# Side-chain changes in a nanobody designed against a NIPSNAP family protein

The target is a NIPSNAP family protein from the Terrabacteria group, or possibly one domain of it.

Target sequence: MVYLVDSILVDPADASRYLELLETIYVPGAAKRGLTLVACWHTPEDLGEDVTVTAIWSFSDFAEWNEIRRKAVLDPAWHEWVEQATPLRKGGTRRFYYPASFSPLR

The site is mostly helical, mixing charged side chains with hydrophobic ones, and extends onto a neighboring strand. The binder is a nanobody, a single antibody domain whose framework carries the loops CDR1, CDR2 and CDR3.

Starting nanobody: QVQLVESGGGLVQAGGSLRLSCAASGFTIARSEDYWYRQAPGKEREWVAAIFGSGGFIEYADSVKGRFTISRDNAKNTVYLQMNSLKPEDTAVYYCYVASNKVYWGQGTQVTVSA

In silico complex, binder last:
């Protein structure tokens, strides 16, 4: 099992919109492509700093990841996500993880 | 500083050719997902082509298949879009979009195809 962690910075004023785009566009499309949502969290919106939106996904191996990505490029909904969501992103990271043997999620 | 810079746009007659370049600095494109998008005046931005460095594939929007070719040169850290048999409908600002552990947009380069 491979885990993918996105940590994305947005302005507090944009956080609700970014989460709405995730919920309505990205999450349904990702599920159809075989990308399993494990969790999605965000930092508090009222701390006077950028909000971090963290999404955790899983898939079986990198051969599956390549197929998930191919399906995304061919999906008009994914391109709509790119157009609407990327202007809201101030920064962020995407990283792949293998679970440690003691992790509850393996 | 991290940047993507598009170049190679301009004015060309219908049936002509242009090659766009997207040069990356401050990060390496060798394993990135690279895309070209375009936006015509008064229209939404649309996807044109994609090339992946790792596990790679190449894909095109239906409107440009057979006319456009995406490629990359890892030594020059640059993505290219060869545009042949250009039509007035190809007139747009062309944007480079690169996704790796981060995402980057270029500033855009204008392509104008005259009848």
């Amino acid at each position: 099992m491979v885990y993918l962690v996105d940590s994305i910075l947005v302005d507090p004023a944009d956080a609700s919109r970014y989460l709405e785009l995730l919920e309505t566009i990205y999450v349904p499309g990702a599920a159809k492509r075989g990308l399993t949502l494990v969790a999605c969290w965000h930092t508090p919106e009222d701390l006077g700093e950028d909000v971090t939106v963290t999404a955790i996904w899983s898939f079986s191996d990198f051969a599956e990841w390549n197929e998930i990505r191919r399906k995304a490029v061919l999906d008009p909904a994914w391109h709509e996500w790119v157009e609407q969501a990327t202007p809201l992103r101030k920064g962020g990271t995407r990283r792949f993880y293998y679970p440690a043997s003691f992790s509850p999620l393996r | 500083q991290v940047q993507l810079v598009e170049s190679g746009g301009g004015l060309v007659q219908a049936g002509g050719s242009l090659r766009l370049s997207c040069a990356a600095s401050g990060f390496t494109i060798a394993r990135s997902e690279d895309y070209w998008y375009r936006q015509a005046p008064g229209k939404e931005r649309e996807w044109v082509a994609a090339i992946f460095g790792s596990g790679g594939f190449i894909e095109y929007a239906d409107s440009v298949k057979g006319r456009f070719t995406i490629s990359r040169d890892n030594a020059k850290n640059t993505v290219y879009l060869q545009m042949n048999s250009l039509k007035p409908e190809d007139t747009a600002v062309y944007y480079c979009y690169v996704a790796s552990n981060k995402v980057y947009w270029g500033q855009g380069t204008q392509v104008t195809v005259s009848a």

Residues are numbered sequentially along each chain, not by an antibody convention. At the start, CDR1 meets target Arg69 and Trp78, CDR2 covers target Arg69, Arg70, Val73 and Leu74, and CDR3 reaches target Val82, Thr86 and Arg94. The framework also takes part, notably around target His79 and Glu83. All structures and binding effects here, however plausible, are computed rather than measured.

Variant 1. Against the running best, here the starting design, the p.Tyr35Ala variant loses heavily on predicted affinity. Binder Tyr35, in CDR1, hydrogen-bonds to target Arg69 and rests against target Trp78. Alanine has neither the hydroxyl nor the ring, which may be why this variant cannot be placed reliably on the target. The starting design stays.

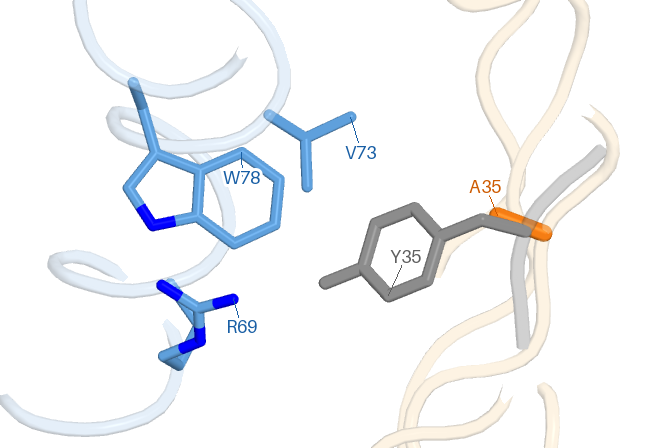
Close-up of p.Tyr35Ala laid onto the earlier pose, with the old side chain gray, the new one orange, and target Arg69, Val73 and Trp78 blue. Each close-up shows one of several predicted models, with close polar atoms joined by dashes; the discussion ignores those that don't recur across predictions.

Variant 2. Predicted binding with p.Ala99Asp/p.Asn101Ala/p.Lys102Val improves. In CDR3, Asp99 grazes target Arg69 and Trp78, where alanine had no steady partner. Ala101 lies against target Thr93 and Arg94, replacing a backbone hydrogen bond to Arg94, and Val102 settles on target Gly91 and Gly92, whereas lysine only brushed the strand. Binder Ala50 and Val103 also gain contact with target Val73 and Thr86, respectively. Compact nonpolar residues may suit the backbone that glycines leave exposed, but no single change can be credited. All three are carried forward.

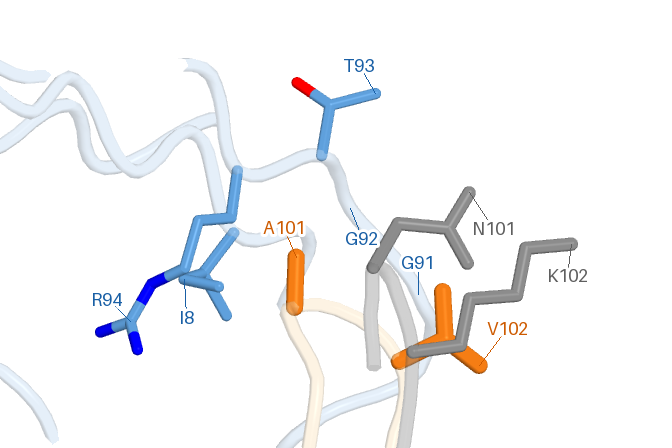
The changes p.Asn101Ala/p.Lys102Val beside target Ile8, Gly91, Gly92, Thr93 and Arg94, with the old binder laid onto the new pose.

Variant 3. Against the running best, p.Glu59Trp is expected to lose on binding. In the current design, CDR2 residue Glu59 forms a salt bridge with target Arg70. Tryptophan touches target Arg70 and Val73 but cannot pair charges, and binder Phe57 loses its contact with Arg70. The large ring may be displacing its neighbor, and the change is dropped.

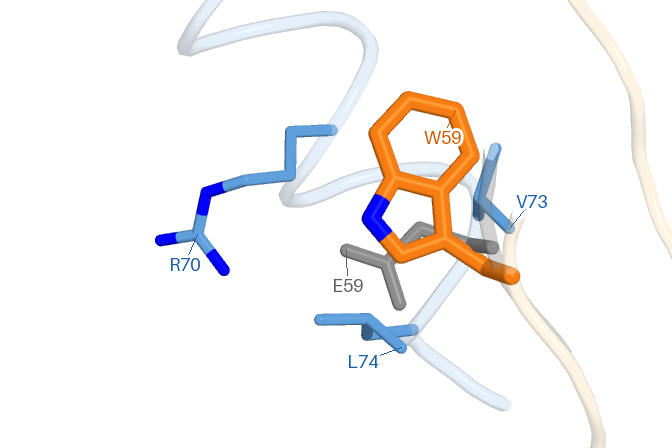
The change p.Glu59Trp with target Arg70, Val73 and Leu74.

Variant 4. Carrying p.Glu33Lys/p.Phe52Tyr/p.Asp99Glu, the binder forms a predicted interaction far weaker than that of the running best. Beforehand, binder Glu33 forms a salt bridge with target Arg69, binder Phe52 covers Arg69 and Val73, and binder Asp99 skims Arg69 and Trp78. Afterward, no dependable arrangement emerges. Repulsion between lysine and arginine is a plausible cause, though the other changes may contribute. None is kept.

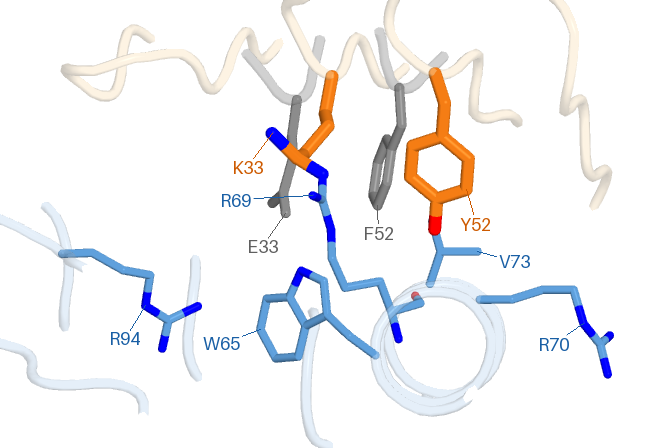
The changes p.Glu33Lys/p.Phe52Tyr with target Trp65, Arg69, Arg70, Val73 and Arg94.

Variant 5. Next to the running best, the p.Glu33Gln variant is predicted to bind the target far worse. Glutamine is close to glutamate in size but neutral, so it cannot keep the salt bridge to target Arg69, and the binder's placement becomes uncertain. This points to the charge as the useful feature. Glu33 stays.

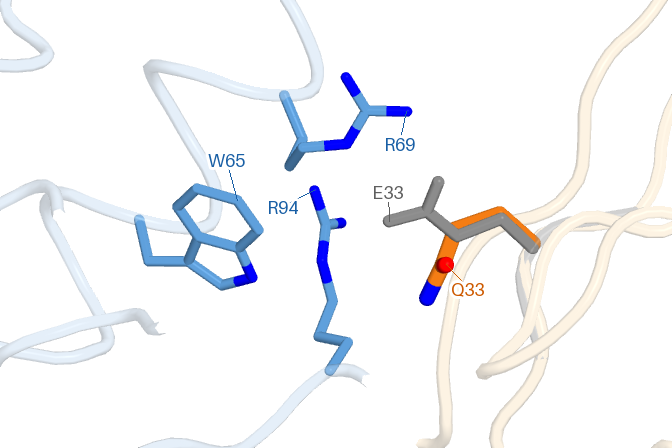
The change p.Glu33Gln laid onto the earlier pose, near target Trp65, Arg69 and Arg94.

Variant 6. Against the running best, the p.Tyr35Trp variant loses by a wide margin on computed affinity. Binder Tyr35 now sits against target Val73 and Trp78 while hydrogen-bonding to Arg69. Tryptophan yields no convincing complex and is discarded. An aromatic ring alone is apparently not enough, and this one may be too bulky.

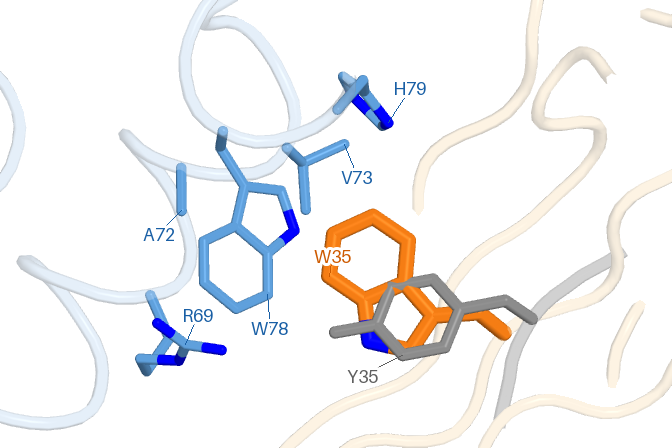
The change p.Tyr35Trp among target Arg69, Ala72, Val73, Trp78 and His79.

Variant 7. Modelled binding with p.Tyr97Arg worsens. Tyr97, in CDR3, lies across target Val82 and Thr86, while arginine contacts Trp78 and Val82 instead. Binder Tyr35 also lets go of target Val73, and binder Val102 of target Gly92. A flexible, charged chain probably covers this largely nonpolar patch less well than a ring. Tyrosine remains.

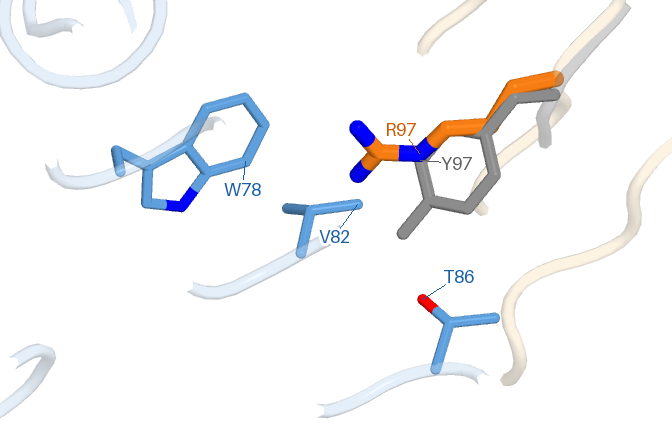
The change p.Tyr97Arg with target Trp78, Val82 and Thr86.

Variant 8. Against the running best, p.Tyr35Pro is expected to lose badly on binding. Proline only grazes target Trp78, giving up tyrosine's hydrogen bond to Arg69 and its contact with Val73. It may also distort the binder's backbone. A new salt bridge from binder Asp99 to target Arg89 does not compensate, and the change is left behind.

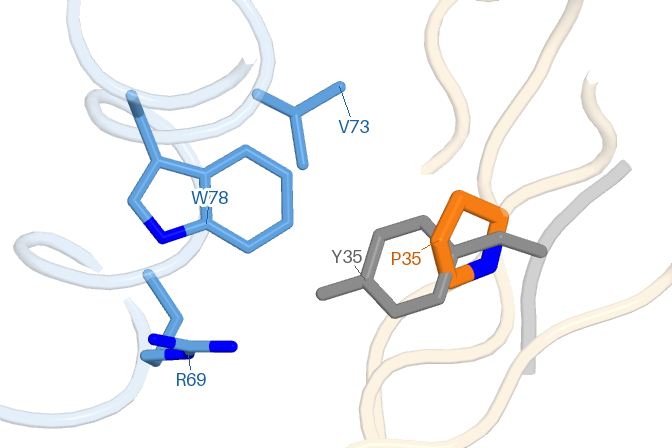
The change p.Tyr35Pro with target Arg69, Val73 and Trp78.

Variant 9. Carrying p.Phe57Trp/p.Tyr97His/p.Asp99Pro, the binder forms a computed interaction much weaker than that of the running best. The changes replace the ring on target Arg70 and Val73, the ring on target Val82 and Thr86, and a lightly engaged CDR3 aspartate. With no trustworthy structure for the resulting complex, the contacts cannot show which matters most. All are dropped.

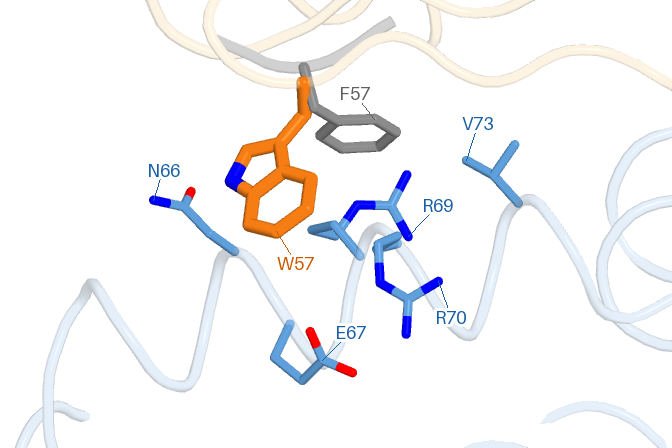
The change p.Phe57Trp with target Asn66, Glu67, Arg69, Arg70 and Val73.

Variant 10. Next to the running best, the p.Ala50Gln/p.Val102Arg variant is predicted to bind much worse. Binder Ala50, in CDR2, fits against target Val73, and binder Val102 against target Gly91 and Gly92. With longer, polar replacements the nanobody finds no well-defined position, perhaps because one or both spots lack room. Neither change is kept.

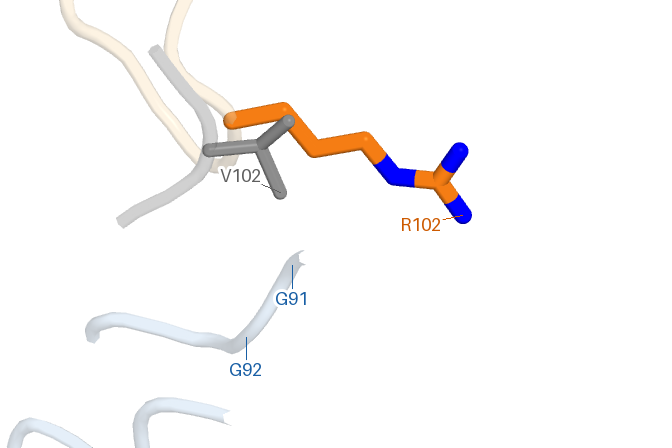
The change p.Val102Arg laid onto the earlier pose, beside target Gly91 and Gly92.

Variant 11. Against the running best, the p.Glu33Gln/p.Tyr35Leu/p.Tyr97Ser variant loses on predicted affinity. Binder Gln33 and Leu35 both touch target Trp78, but the salt bridge and hydrogen bond to Arg69 are gone, and binder Ser97 no longer reaches target Val82 or Thr86. The loss is milder than with p.Glu33Gln alone, a reminder that effects need not add up. The running best stands.

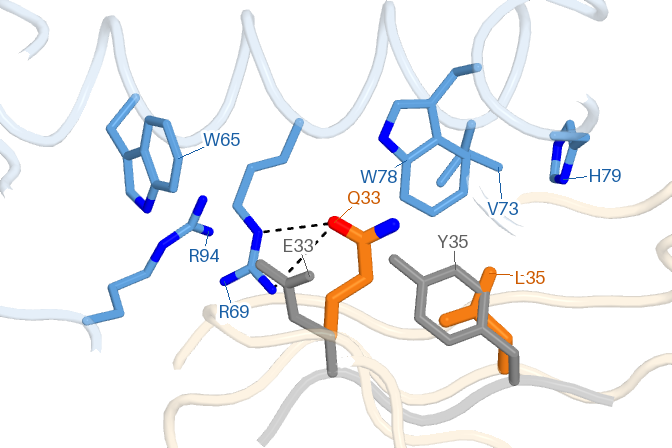
The changes p.Glu33Gln/p.Tyr35Leu with target Trp65, Arg69, Val73, Trp78, His79 and Arg94.

Variant 12. Predicted binding with p.Ser32Tyr improves. Neither side chain at this CDR1 position makes steady contact with the target. Elsewhere, binder Asp99 closes onto target Trp78, while binder Val102 leaves target Gly92. The effect may be indirect, through loop shape, but the contacts do not establish that. Tyr32 joins the running best.

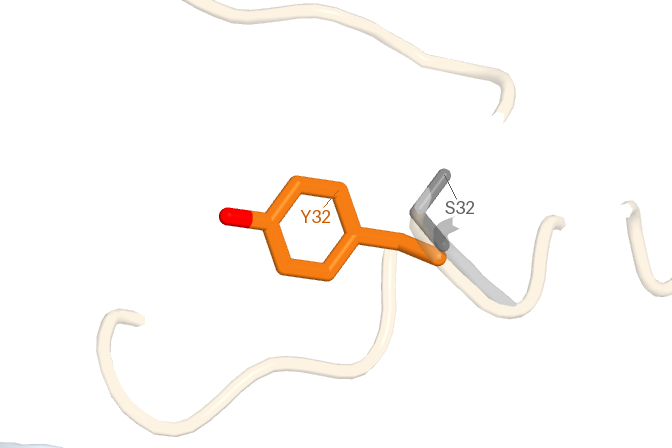
The change p.Ser32Tyr, with no target residue near enough to draw.

Variant 13. Against the running best, p.Phe57Val is expected to roughly tie on binding. At this CDR2 position, valine keeps phenylalanine's contact with target Arg70 but not with Val73. New contacts from binder Glu59 to target Arg70 and binder Ala101 to target Arg94 may offset the loss. Phe57 is retained.

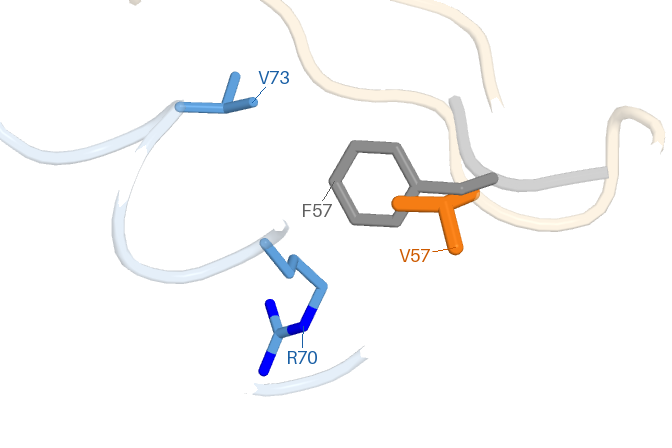
The change p.Phe57Val with target Arg70 and Val73.

Variant 14. Carrying p.Gly53Ser, the binder forms a modelled interaction weaker than that of the running best. This CDR2 position has no steady target partner before or after. Binder Ser54 gains a hydrogen bond to target Asn66, and binder Val102 loses target Gly91. The contacts offer no clear explanation, though glycine may allow a backbone turn that serine resists. Gly53 stays.

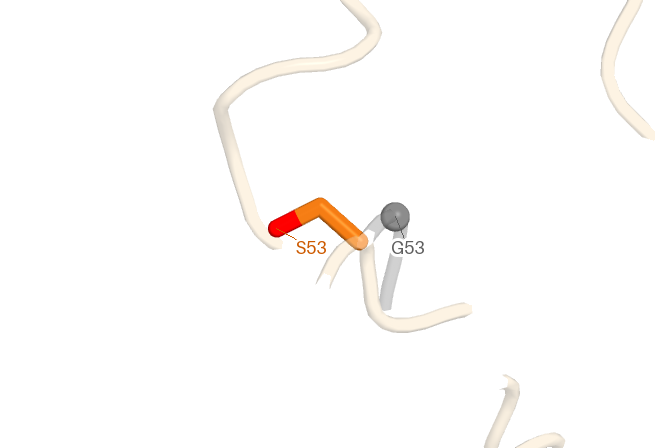
The change p.Gly53Ser, with no target residue close enough to show.

Variant 15. Next to the running best, the p.Glu33Asp variant is predicted to bind about equally well. The shorter acid keeps the salt bridge to target Arg69, which now hydrogen-bonds to binder Ser54 instead of Tyr35. Binder Phe52 also gains target Arg70. Charge thus seems to matter more than length here. The change is not adopted from this variant.

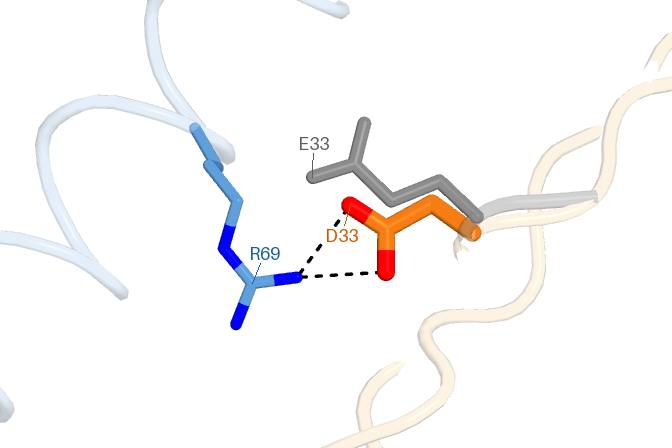
The change p.Glu33Asp with target Arg69.

Variant 16. Against the running best, the p.Asp99Asn variant roughly ties on computed affinity. By now binder Asp99 has a salt bridge to target Arg69 and leans on Trp78. Asparagine keeps only the latter contact, which suggests that this salt bridge, unlike that from binder position 33, is dispensable. Asp99 remains.

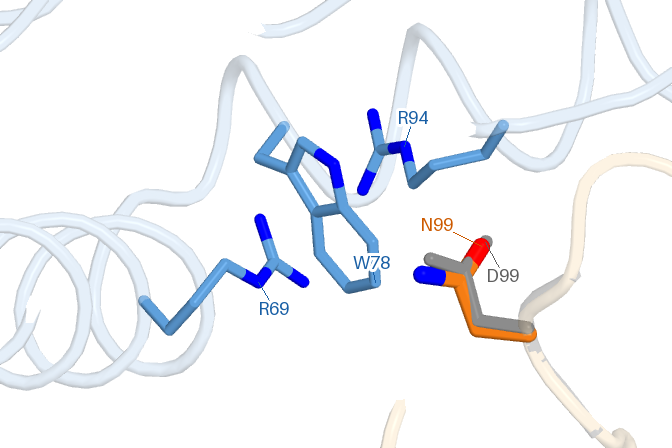
The change p.Asp99Asn with target Arg69, Trp78 and Arg94.

Variant 17. Modelled binding with p.Val103Gly improves. In CDR3, valine presses on target Thr86 and Arg89, which glycine merely skims. However, binder Val102 gains a backbone hydrogen bond to Arg89, and binder Ala101 shifts from target Gly92 to Arg94. Binder Tyr97 trades packing for a hydrogen bond to Thr86, while binder Trp105 loses its own hydrogen bond there. Removing the side chain may let the loop seat itself better. Gly103 is carried forward.

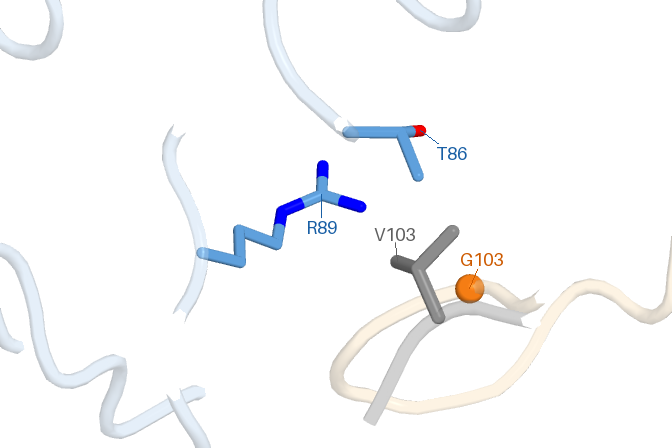
The change p.Val103Gly with target Thr86 and Arg89.

Variant 18. Against the running best, p.Glu33Asp/p.Ser100Thr is expected to win on binding. Binder Asp33 keeps the salt bridge to target Arg69, which gains a hydrogen bond with binder Ser54 but loses its bonds to binder Tyr35 and Asp99. Binder Phe52 and Tyr97 add packing against target Arg70 and Thr86, respectively, and binder Trp105 leaves target Glu83. CDR3 position 100 has no steady target contact either way. Since p.Glu33Asp alone tied earlier, the gain may depend on Thr100 or on the newer Gly103 background. Both changes are kept.

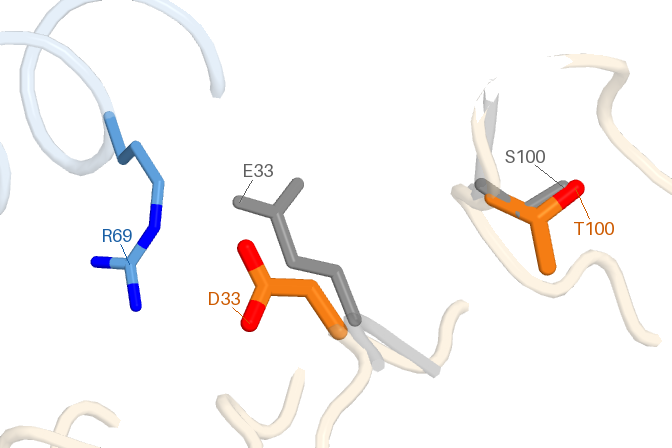
The changes p.Glu33Asp/p.Ser100Thr with target Arg69.

Variant 19. Carrying p.Phe57His/p.Gly103Ser, the binder forms a predicted interaction far weaker than that of the running best. Binder His57 holds target Arg70 but loses Val73, which also parts from binder Ala50 and meets binder Glu59. Binder Ser103 presses on target Thr86 and hydrogen-bonds to Arg89, while the hydrogen bonds from binder Tyr97 and Val102 to those residues disappear. Serine may undo the seating that glycine allows, but histidine could share the blame. Both are dropped.

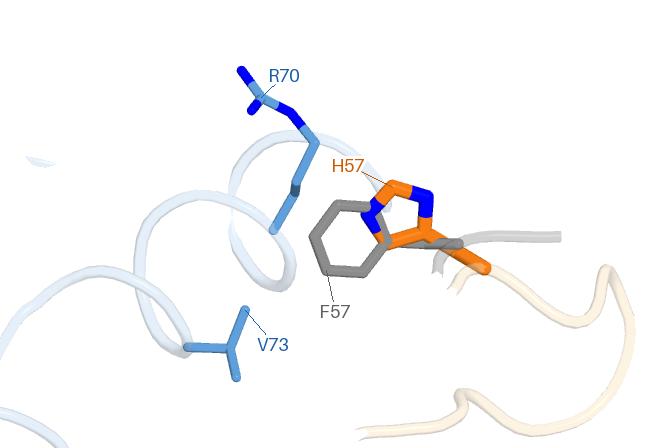
The change p.Phe57His with target Arg70 and Val73.

The best design overall is variant 18, which differs from the start by p.Ser32Tyr/p.Glu33Asp/p.Ala99Asp/p.Ser100Thr/p.Asn101Ala/p.Lys102Val/p.Val103Gly. It is predicted to bind far better than the starting nanobody, and its interface is modelled with confidence.

Final nanobody: QVQLVESGGGLVQAGGSLRLSCAASGFTIARYDDYWYRQAPGKEREWVAAIFGSGGFIEYADSVKGRFTISRDNAKNTVYLQMNSLKPEDTAVYYCYVDTAVGYWGQGTQVTVSA

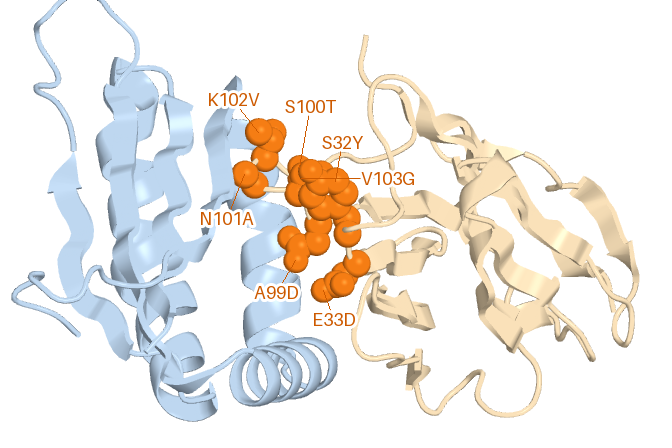
The whole final complex, with the target pale blue, the binder pale orange, and side chains that differ from the start as orange spheres.

For this target, the predictions favor an acid at binder position 33 to pair with target Arg69, tyrosine at 35 against target Val73 and Trp78, and tyrosine at 97 over target Val82 and Thr86. They also favor a compact CDR3, with Ala101 and Val102 along the target's strand and glycine at 103. Away from direct contact, binder Tyr32 and Gly53 are preferred, while valine at 57 and asparagine at 99 are tolerated. Binder Ala50 and Phe52 help cover target Val73, and framework Tyr37, Arg45, Trp47 and Trp105 extend the interface over target His79, Val82 and Glu83, although none of these binder residues is tested alone.

The predictions argue against removing the negative charge at binder position 33, replacing the tyrosine at 35 or 97, and putting tryptophan at 59. Less certainly, because the changes come in pairs, they also disfavor long polar side chains at 50 and 102, and histidine at 57 together with serine at 103.